The target, a Tsi6 domain-containing protein from Pseudomonas: MLSDSLRNVNQQIEKTIAAIRDKCIASDEVVVADYLKRYEASLALIGTGSKQKLEASLKGLLNCTRGYLETTSHYDQKFLGEMCETERLIKQLLKDKLL

The starting design, a 94-residue minibinder: SISEEIQERVRSLARRAEERAAASGSSSSLALTLRGLSLVSEIARLSETSREARELANVLLIQLVDLQDDDESAAEFVVRVASRFLRRVARDDQ

In silico complex, binder last:
């Protein structure tokens, strides 16, 4: 069974994946496809056992928004907002040691 | 108002940054963090008429919440991106 905090992260990751998929349809950027792969891999690890693998995977999501913002001039995009919210929740989860 | 809400968050984070520096006896990243927050404040003044400015200000503020192991890196990022946006705005006003 997932904790409430991990369940919230799961739900936000699903929401973010949907937004990233919409971005992939609208554009053909390799970096956005890479974010999708990372998010999908993290989602697949939730509930499957290894806390160490899950923690490492979630930490790998923490710099996606920052990385994209280094090179874009289009700051009002739904997938960026969703990634930013996911990263906020992951930081809180890790700070509270709720894995 | 949207701008006022963001400005209150900026002031709150500035106070927290100053308090952390005072408590630790270290100000190595304080000046850069305050510079970043000042730039976010400038962006926020555009938020009533620019959805892009509003969204960027919110994203940049999140990078500055609860700074720990990468305080200077987050502040550097915020200063860099905020400065780039504001230069674009100034150029577009010409």
């Amino acid at each position: 069974m997932l904790s409430d905090s991990l369940r919230n992260v799961n739900q936000q990751i699903e929401k973010t994946i949907a937004a990233i998929r919409d971005k992939c349809i609208a554009s053909d950027e390799v970096v956005v496809a890479d974010y999708l792969k990372r998010y999908e891999a993290s989602l697949a690890l939730i509930g499957t056992g290894s806390k160490q693998k899950l923690e490492a995977s979630l930490k790998g999501l923490l710099n996606c928004t920052r990385g994209y913002l280094e090179t874009t001039s289009h700051y009002d995009q739904k997938f960026l907002g969703e990634m930013c919210e996911t990263e906020r929740l992951i930081k809180q989860l890790l700070k509270d040691k709720l894995l | 108002s949207i701008s006022e809400e963001i400005q209150e968050r900026v002031r709150s984070l500035a106070r927290r940054a100053e308090e952390r520096a005072a408590a630790s006896g270290s100000s190595s990243s304080l000046a850069l963090t305050l510079r970043g927050l000042s730039l976010v404040s400038e962006i926020a003044r555009l938020s009533e008429t620019s959805r892009e400015a509003r969204e960027l200000a919110n994203v940049l503020l999140i990078q500055l919440v609860d700074l720990q192991d990468d305080d200077e890196s987050a502040a550097e990022f915020v200063v860099r991106v905020a400065s780039r946006f504001l230069r674009r705005v100034a150029r577009d006003d010409q």

The site comprised two target helices and the loop between them, from Thr72 to Asp76. It offered nonpolar surface at Leu69, Tyr75, Leu80 and Cys84, along with charged residues such as Arg66, Glu70, Asp76, Lys91 and Lys95. The binder met it mainly with its third and fourth helices. No experiments stand behind these structures or outcomes; all are predictions. Each variant carried one swap made on the template, meaning the best design up to that point.

## Variant 1: Glu52His

Glu52, on binder helix 3, lay against target Tyr75 and Asp76. With histidine there, predicted affinity decreased relative to the template. His52 kept Asp76 but lost Tyr75, which may account for the drop, although a salt bridge from binder Asp70 to target Arg66 also disappeared.

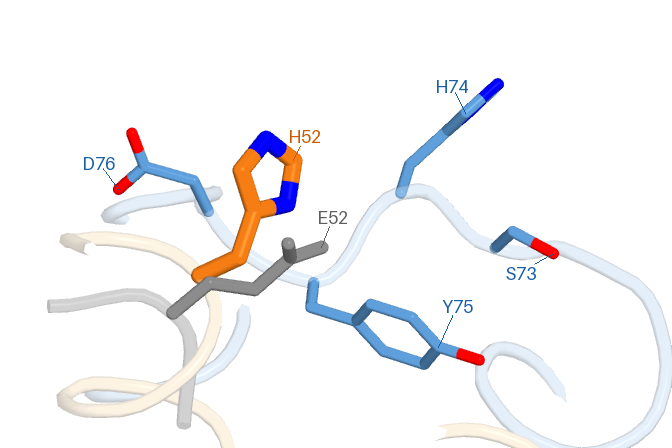
Glu52His, with the old side chain in gray, the new one in orange, and target Ser73, His74, Tyr75 and Asp76 in blue. Only one of the repeated predictions is pictured each time, with dashes for its possible hydrogen bonds; the text goes by what most predictions agree on, which may be fewer bonds.

## Variant 2: Val81Ile

Val81, on binder helix 4, rested on target Tyr75. The swap to isoleucine was a predicted improvement, and this became the template. Ile81 only brushed target Leu69, Glu70 and Tyr75, and the bridge from binder Asp70 was lost here too. The extra carbon may have filled space better, but the contacts gave no clear explanation.

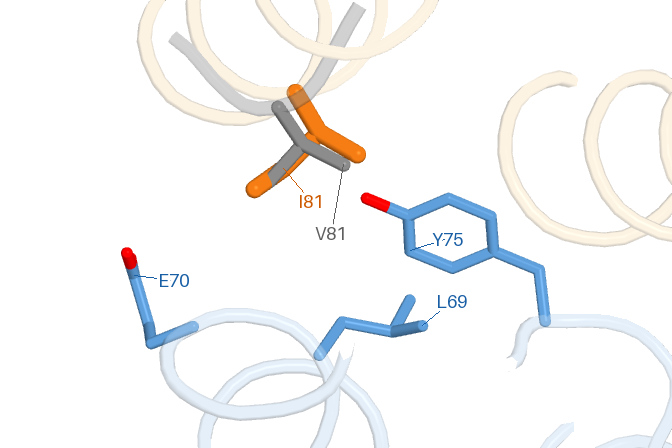
Val81Ile beside target Leu69, Glu70 and Tyr75.

## Variant 3: Val59Met

Val59, on binder helix 3, touched only target Cys84. Methionine was predicted to be highly beneficial for binding and was carried forward. Met59 kept Cys84 and reached target Leu69, Tyr75 and Leu80. Its long, flexible side chain probably buried a hydrophobic patch that valine was too short to cover.

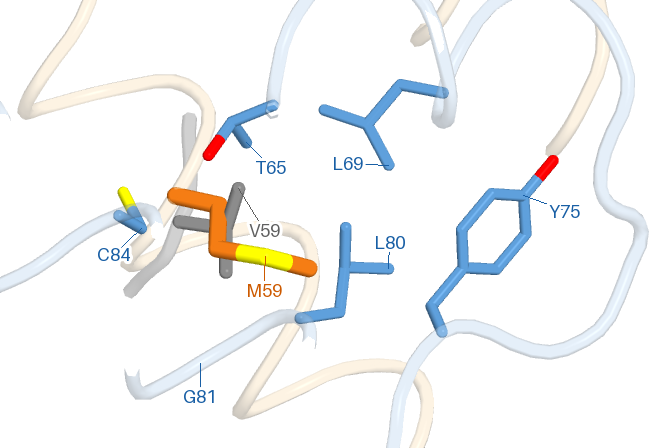
Val59Met among target Thr65, Leu69, Tyr75, Leu80, Gly81 and Cys84.

## Variant 4: Arg80Tyr

Arg80, on binder helix 4, formed a salt bridge with target Glu70. With tyrosine, computed affinity roughly matched the template's, and the swap was not kept. Tyr80 found no lasting partner, which suggested that the bridge contributed little, as is common for ion pairs competing with water.

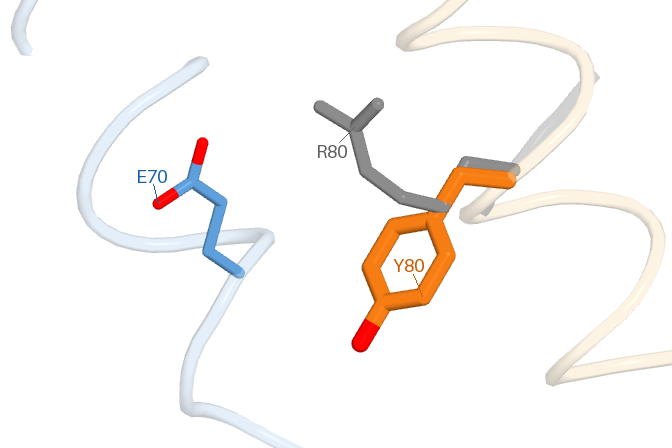
Arg80Tyr with target Glu70.

## Variant 5: Arg51Tyr

Arg51, on binder helix 3, lay against target Asp76 and paired with its charge. Tyrosine came out as a neutral change in the prediction. It kept the packing without the salt bridge, and binder Glu52 gained contact with Asp76, so the positive charge seemed dispensable.

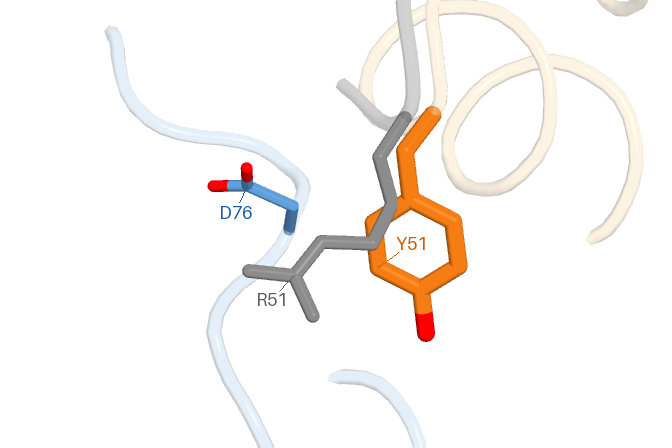
Arg51Tyr with target Asp76.

## Variant 6: Asp66Trp

Asp66, in a binder loop, had begun paired with target Lys95 but by now only grazed target Lys91. Tryptophan was likely neutral for binding relative to the template. The large ring made no persistent contact, so its bulk apparently added nothing to the interface.

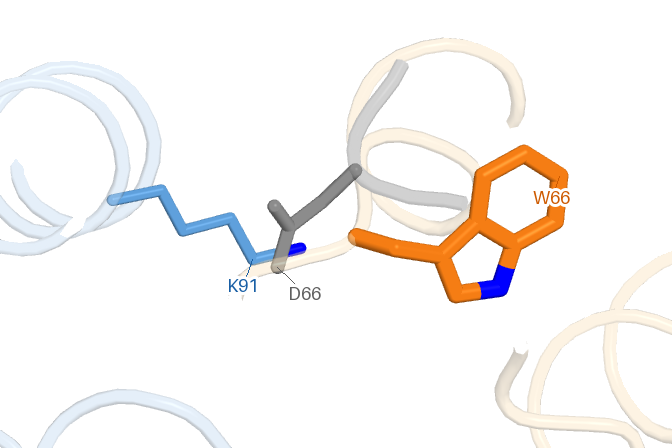
Asp66Trp near target Lys91.

## Variant 7: Ile62Leu

Ile62, on binder helix 3, sat against target Cys84 and Arg88. Leucine left the modelled affinity about level. It covered the same residues, and its backbone gained a hydrogen bond to target Lys91. Either branching pattern seemed to suit this surface, and isoleucine stayed.

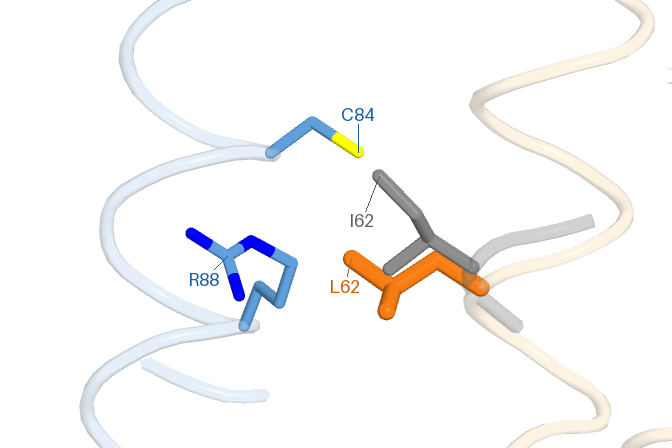
Ile62Leu beside target Cys84 and Arg88.

## Variant 8: Leu34Gln

Leu34, on binder helix 2, had no regular contact with the target. The swap to glutamine was computed to be a neutral change, presumably because Gln34 also stayed out of the interface. The backbone of binder Ser73 gained a hydrogen bond to target Arg66, as it had in variants 4 through 7, without evident benefit.

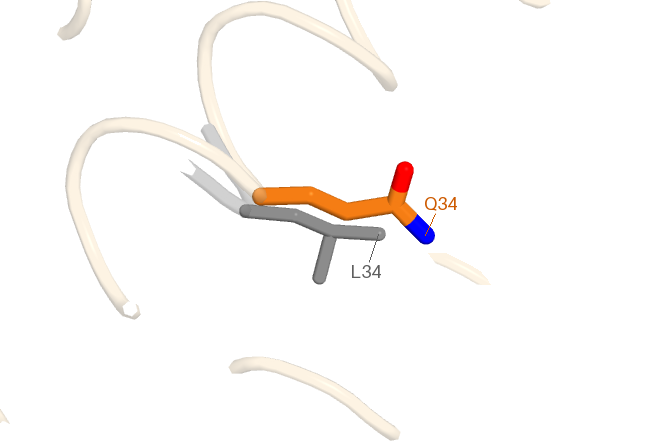
Leu34Gln, with no target residue near enough to draw.

## Variant 9: Arg51Lys

This swap replaced binder Arg51, the salt-bridge partner of target Asp76, with a shorter cation. It was predicted to be neutral for binding. Lys51 still leaned on Asp76 but formed no bridge, another sign that the ion pair mattered little.

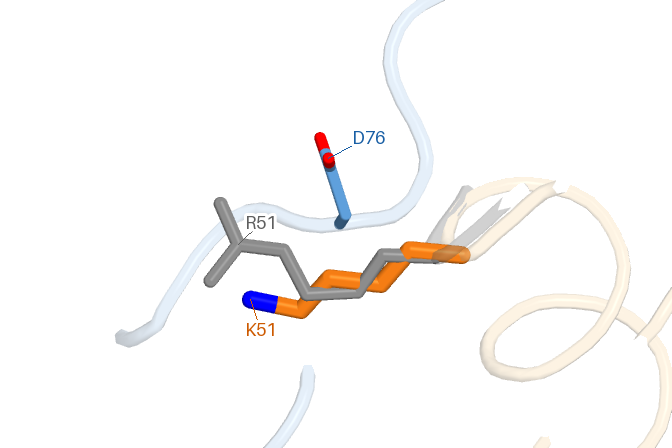
Arg51Lys with target Asp76.

## Variant 10: Asp66Thr

Binder Asp66, in glancing contact with target Lys91, was changed to threonine. Predicted affinity increased, and this variant became the template. Thr66 had no stable target contact, and the backbone bond gained from binder Ser73 to target Arg66 had also appeared in neutral variants, so the contacts did not explain the gain. Tryptophan had removed the same charge without benefit; perhaps the small, branched threonine better suited the loop's shape.

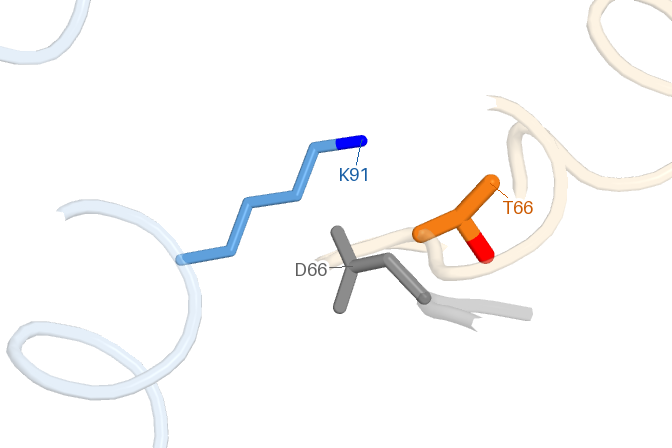
Asp66Thr near target Lys91.

## Variant 11: Ser73Asp

Ser73, on binder helix 4, hydrogen-bonded to target Arg66 through both side chain and backbone. Aspartate amounted to a neutral change in the model. It merely skimmed Arg66, without either bond. Attraction between opposite charges may have offset the loss, or the bonds may have been worth little.

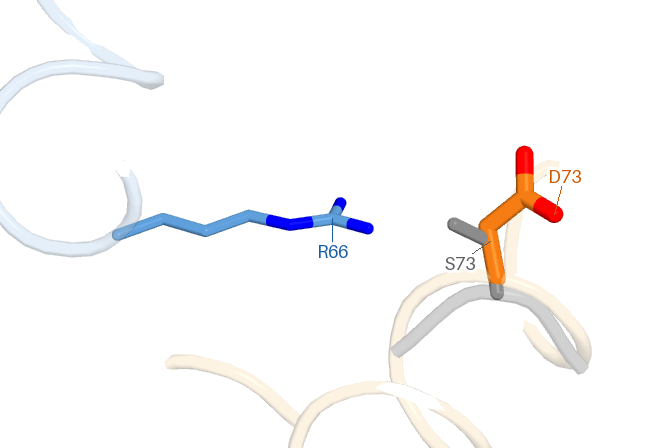
Binder Ser73Asp with target Arg66.

## Variant 12: Met59Val

Binder Met59, which spanned target Leu69, Tyr75, Leu80 and Cys84, was returned to valine. This was predicted to be strongly detrimental to binding, and methionine stayed. Val59 retained only Cys84. The result mirrored variant 3 and supported the idea that reaching across this patch was important.

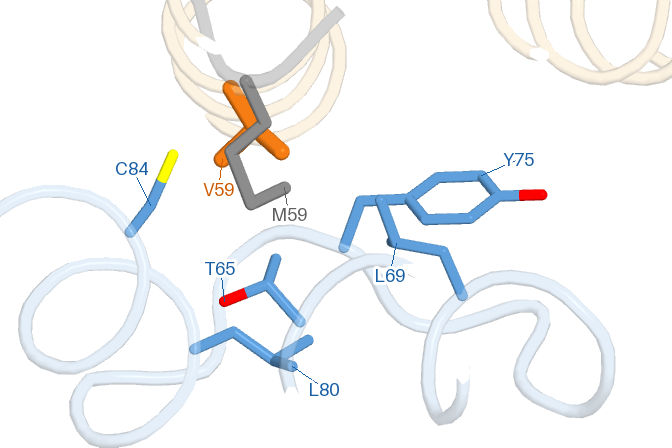
Met59Val among target Thr65, Leu69, Tyr75, Leu80 and Cys84.

## Variant 13: Arg51His

Binder Arg51, still paired with target Asp76, was swapped for histidine. Expected affinity about matched the template's. His51 lay against Asp76 and made a hydrogen bond in place of the salt bridge. Every residue tried here had kept that packing, which may have been all the position needed.

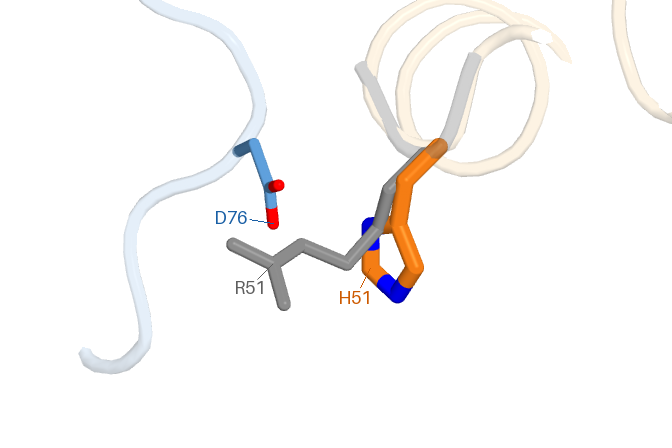
Arg51His with target Asp76.

## Variant 14: Met59Tyr

Tyrosine replaced binder Met59 on the patch formed by target Leu69, Tyr75, Leu80 and Cys84. The prediction was a neutral change, so the template stood. Tyr59 covered the same residues, added target Gly81, and hydrogen-bonded to the backbone of Tyr75 and Gly81. Reach seemed to be what counted, while the new bonds may only have repaid the cost of burying a hydroxyl.

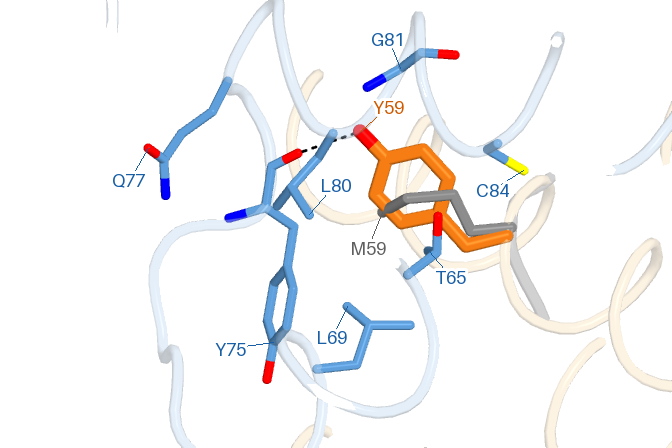
Met59Tyr among target Thr65, Leu69, Tyr75, Gln77, Leu80, Gly81 and Cys84.

## Variant 15: Ile81Met

Binder Ile81 lightly touched target Leu69 and Glu70. Methionine was modelled as neutral for binding. It made the same faint contacts, while binder Glu55 came near the like charge of target Asp76. Unlike at position 59, extra length apparently found no further surface to cover.

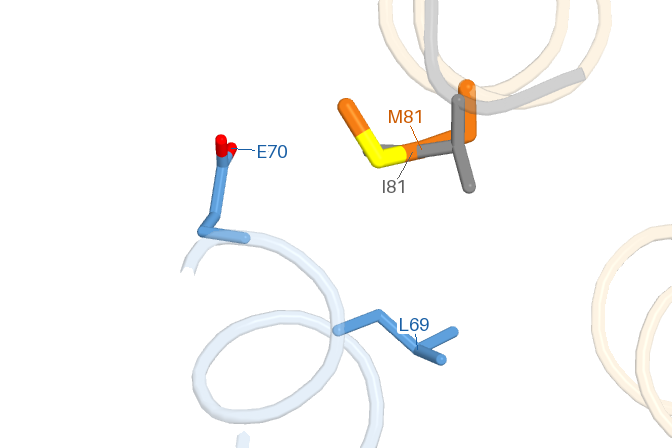
Ile81Met beside target Leu69 and Glu70.

## Variant 16: Gln63Gly

Gln63, on binder helix 3, made light contact with target Thr65, Arg66, Glu87 and Lys91. The swap to glycine was a predicted setback. Gly63 had no consistent contact, and target Lys91 lost its hydrogen bonds to the backbone of binder Ile62 and Val65 and its packing with binder Leu67, though it gained contact with binder Thr66. Glycine, a poor helix former, may have loosened the helix end and the following loop.

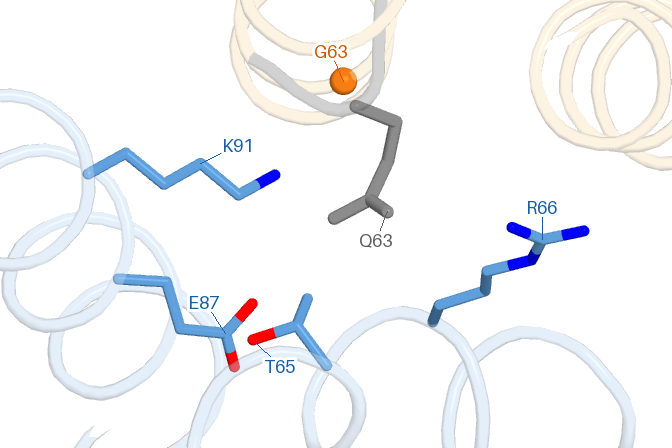
Gln63Gly with target Thr65, Arg66, Glu87 and Lys91.

## Variant 17: Arg80Asn

Binder Arg80, bridged to target Glu70, was shortened to asparagine. The swap was expected to be neutral for binding. Asn80 made no sustained contact, so, as with tyrosine, the bridge appeared expendable.

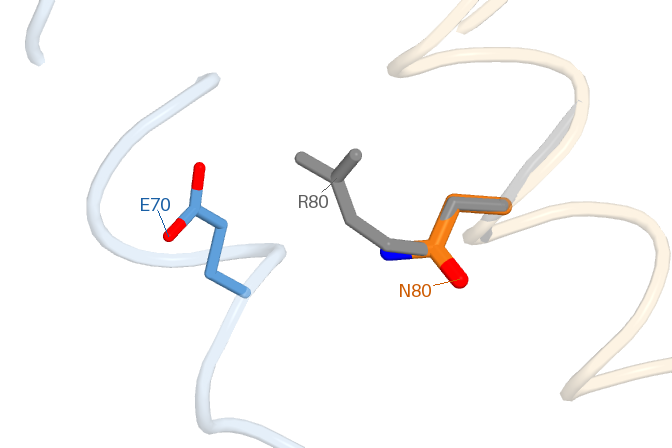
Arg80Asn with target Glu70.

## The final design

The best design was variant 10, which carried Val59Met, Asp66Thr and Val81Ile and was predicted to bind far better than the start.

Its sequence: SISEEIQERVRSLARRAEERAAASGSSSSLALTLRGLSLVSEIARLSETSREARELANMLLIQLVTLQDDDESAAEFVVRIASRFLRRVARDDQ

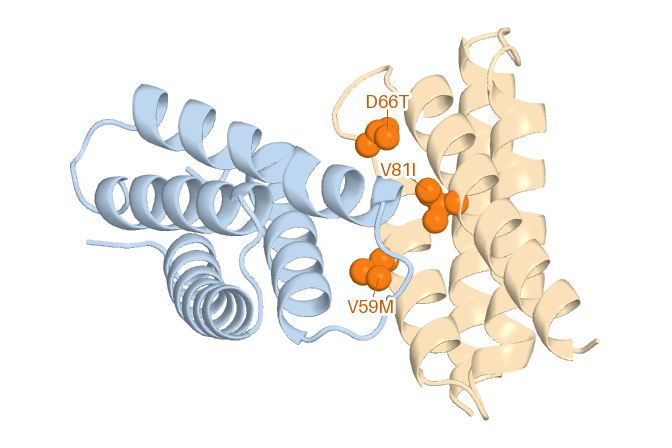
The final complex, with the target in pale blue, the binder in pale orange, and side chains that differ from the start as orange spheres.

## What the target wanted

Above all, the predictions favored a large, mostly nonpolar side chain at binder position 59, methionine or tyrosine, spanning target Leu69, Tyr75, Leu80 and Cys84. They also preferred isoleucine or methionine to valine at binder position 81 and threonine at 66, and accepted isoleucine or leucine at 62.

Around this core, binder Glu52, Leu56 and Phe85 lay against target Tyr75; binder Phe77 covered target Arg66, Leu69 and Glu70; binder Leu67 met target Lys91, Leu94 and Lys95; and binder Arg84 and Arg88 hydrogen-bonded to the target backbone in and before its loop. Of these binder residues only Glu52 was varied, so the others' importance rested on the modelled structure alone.

Binder positions 51, 73 and 80 tolerated every swap tried, even when salt bridges or hydrogen bonds were lost. The choices to avoid, by these predictions, were histidine at 52, glycine at 63 and, most of all, a side chain as short as valine at 59.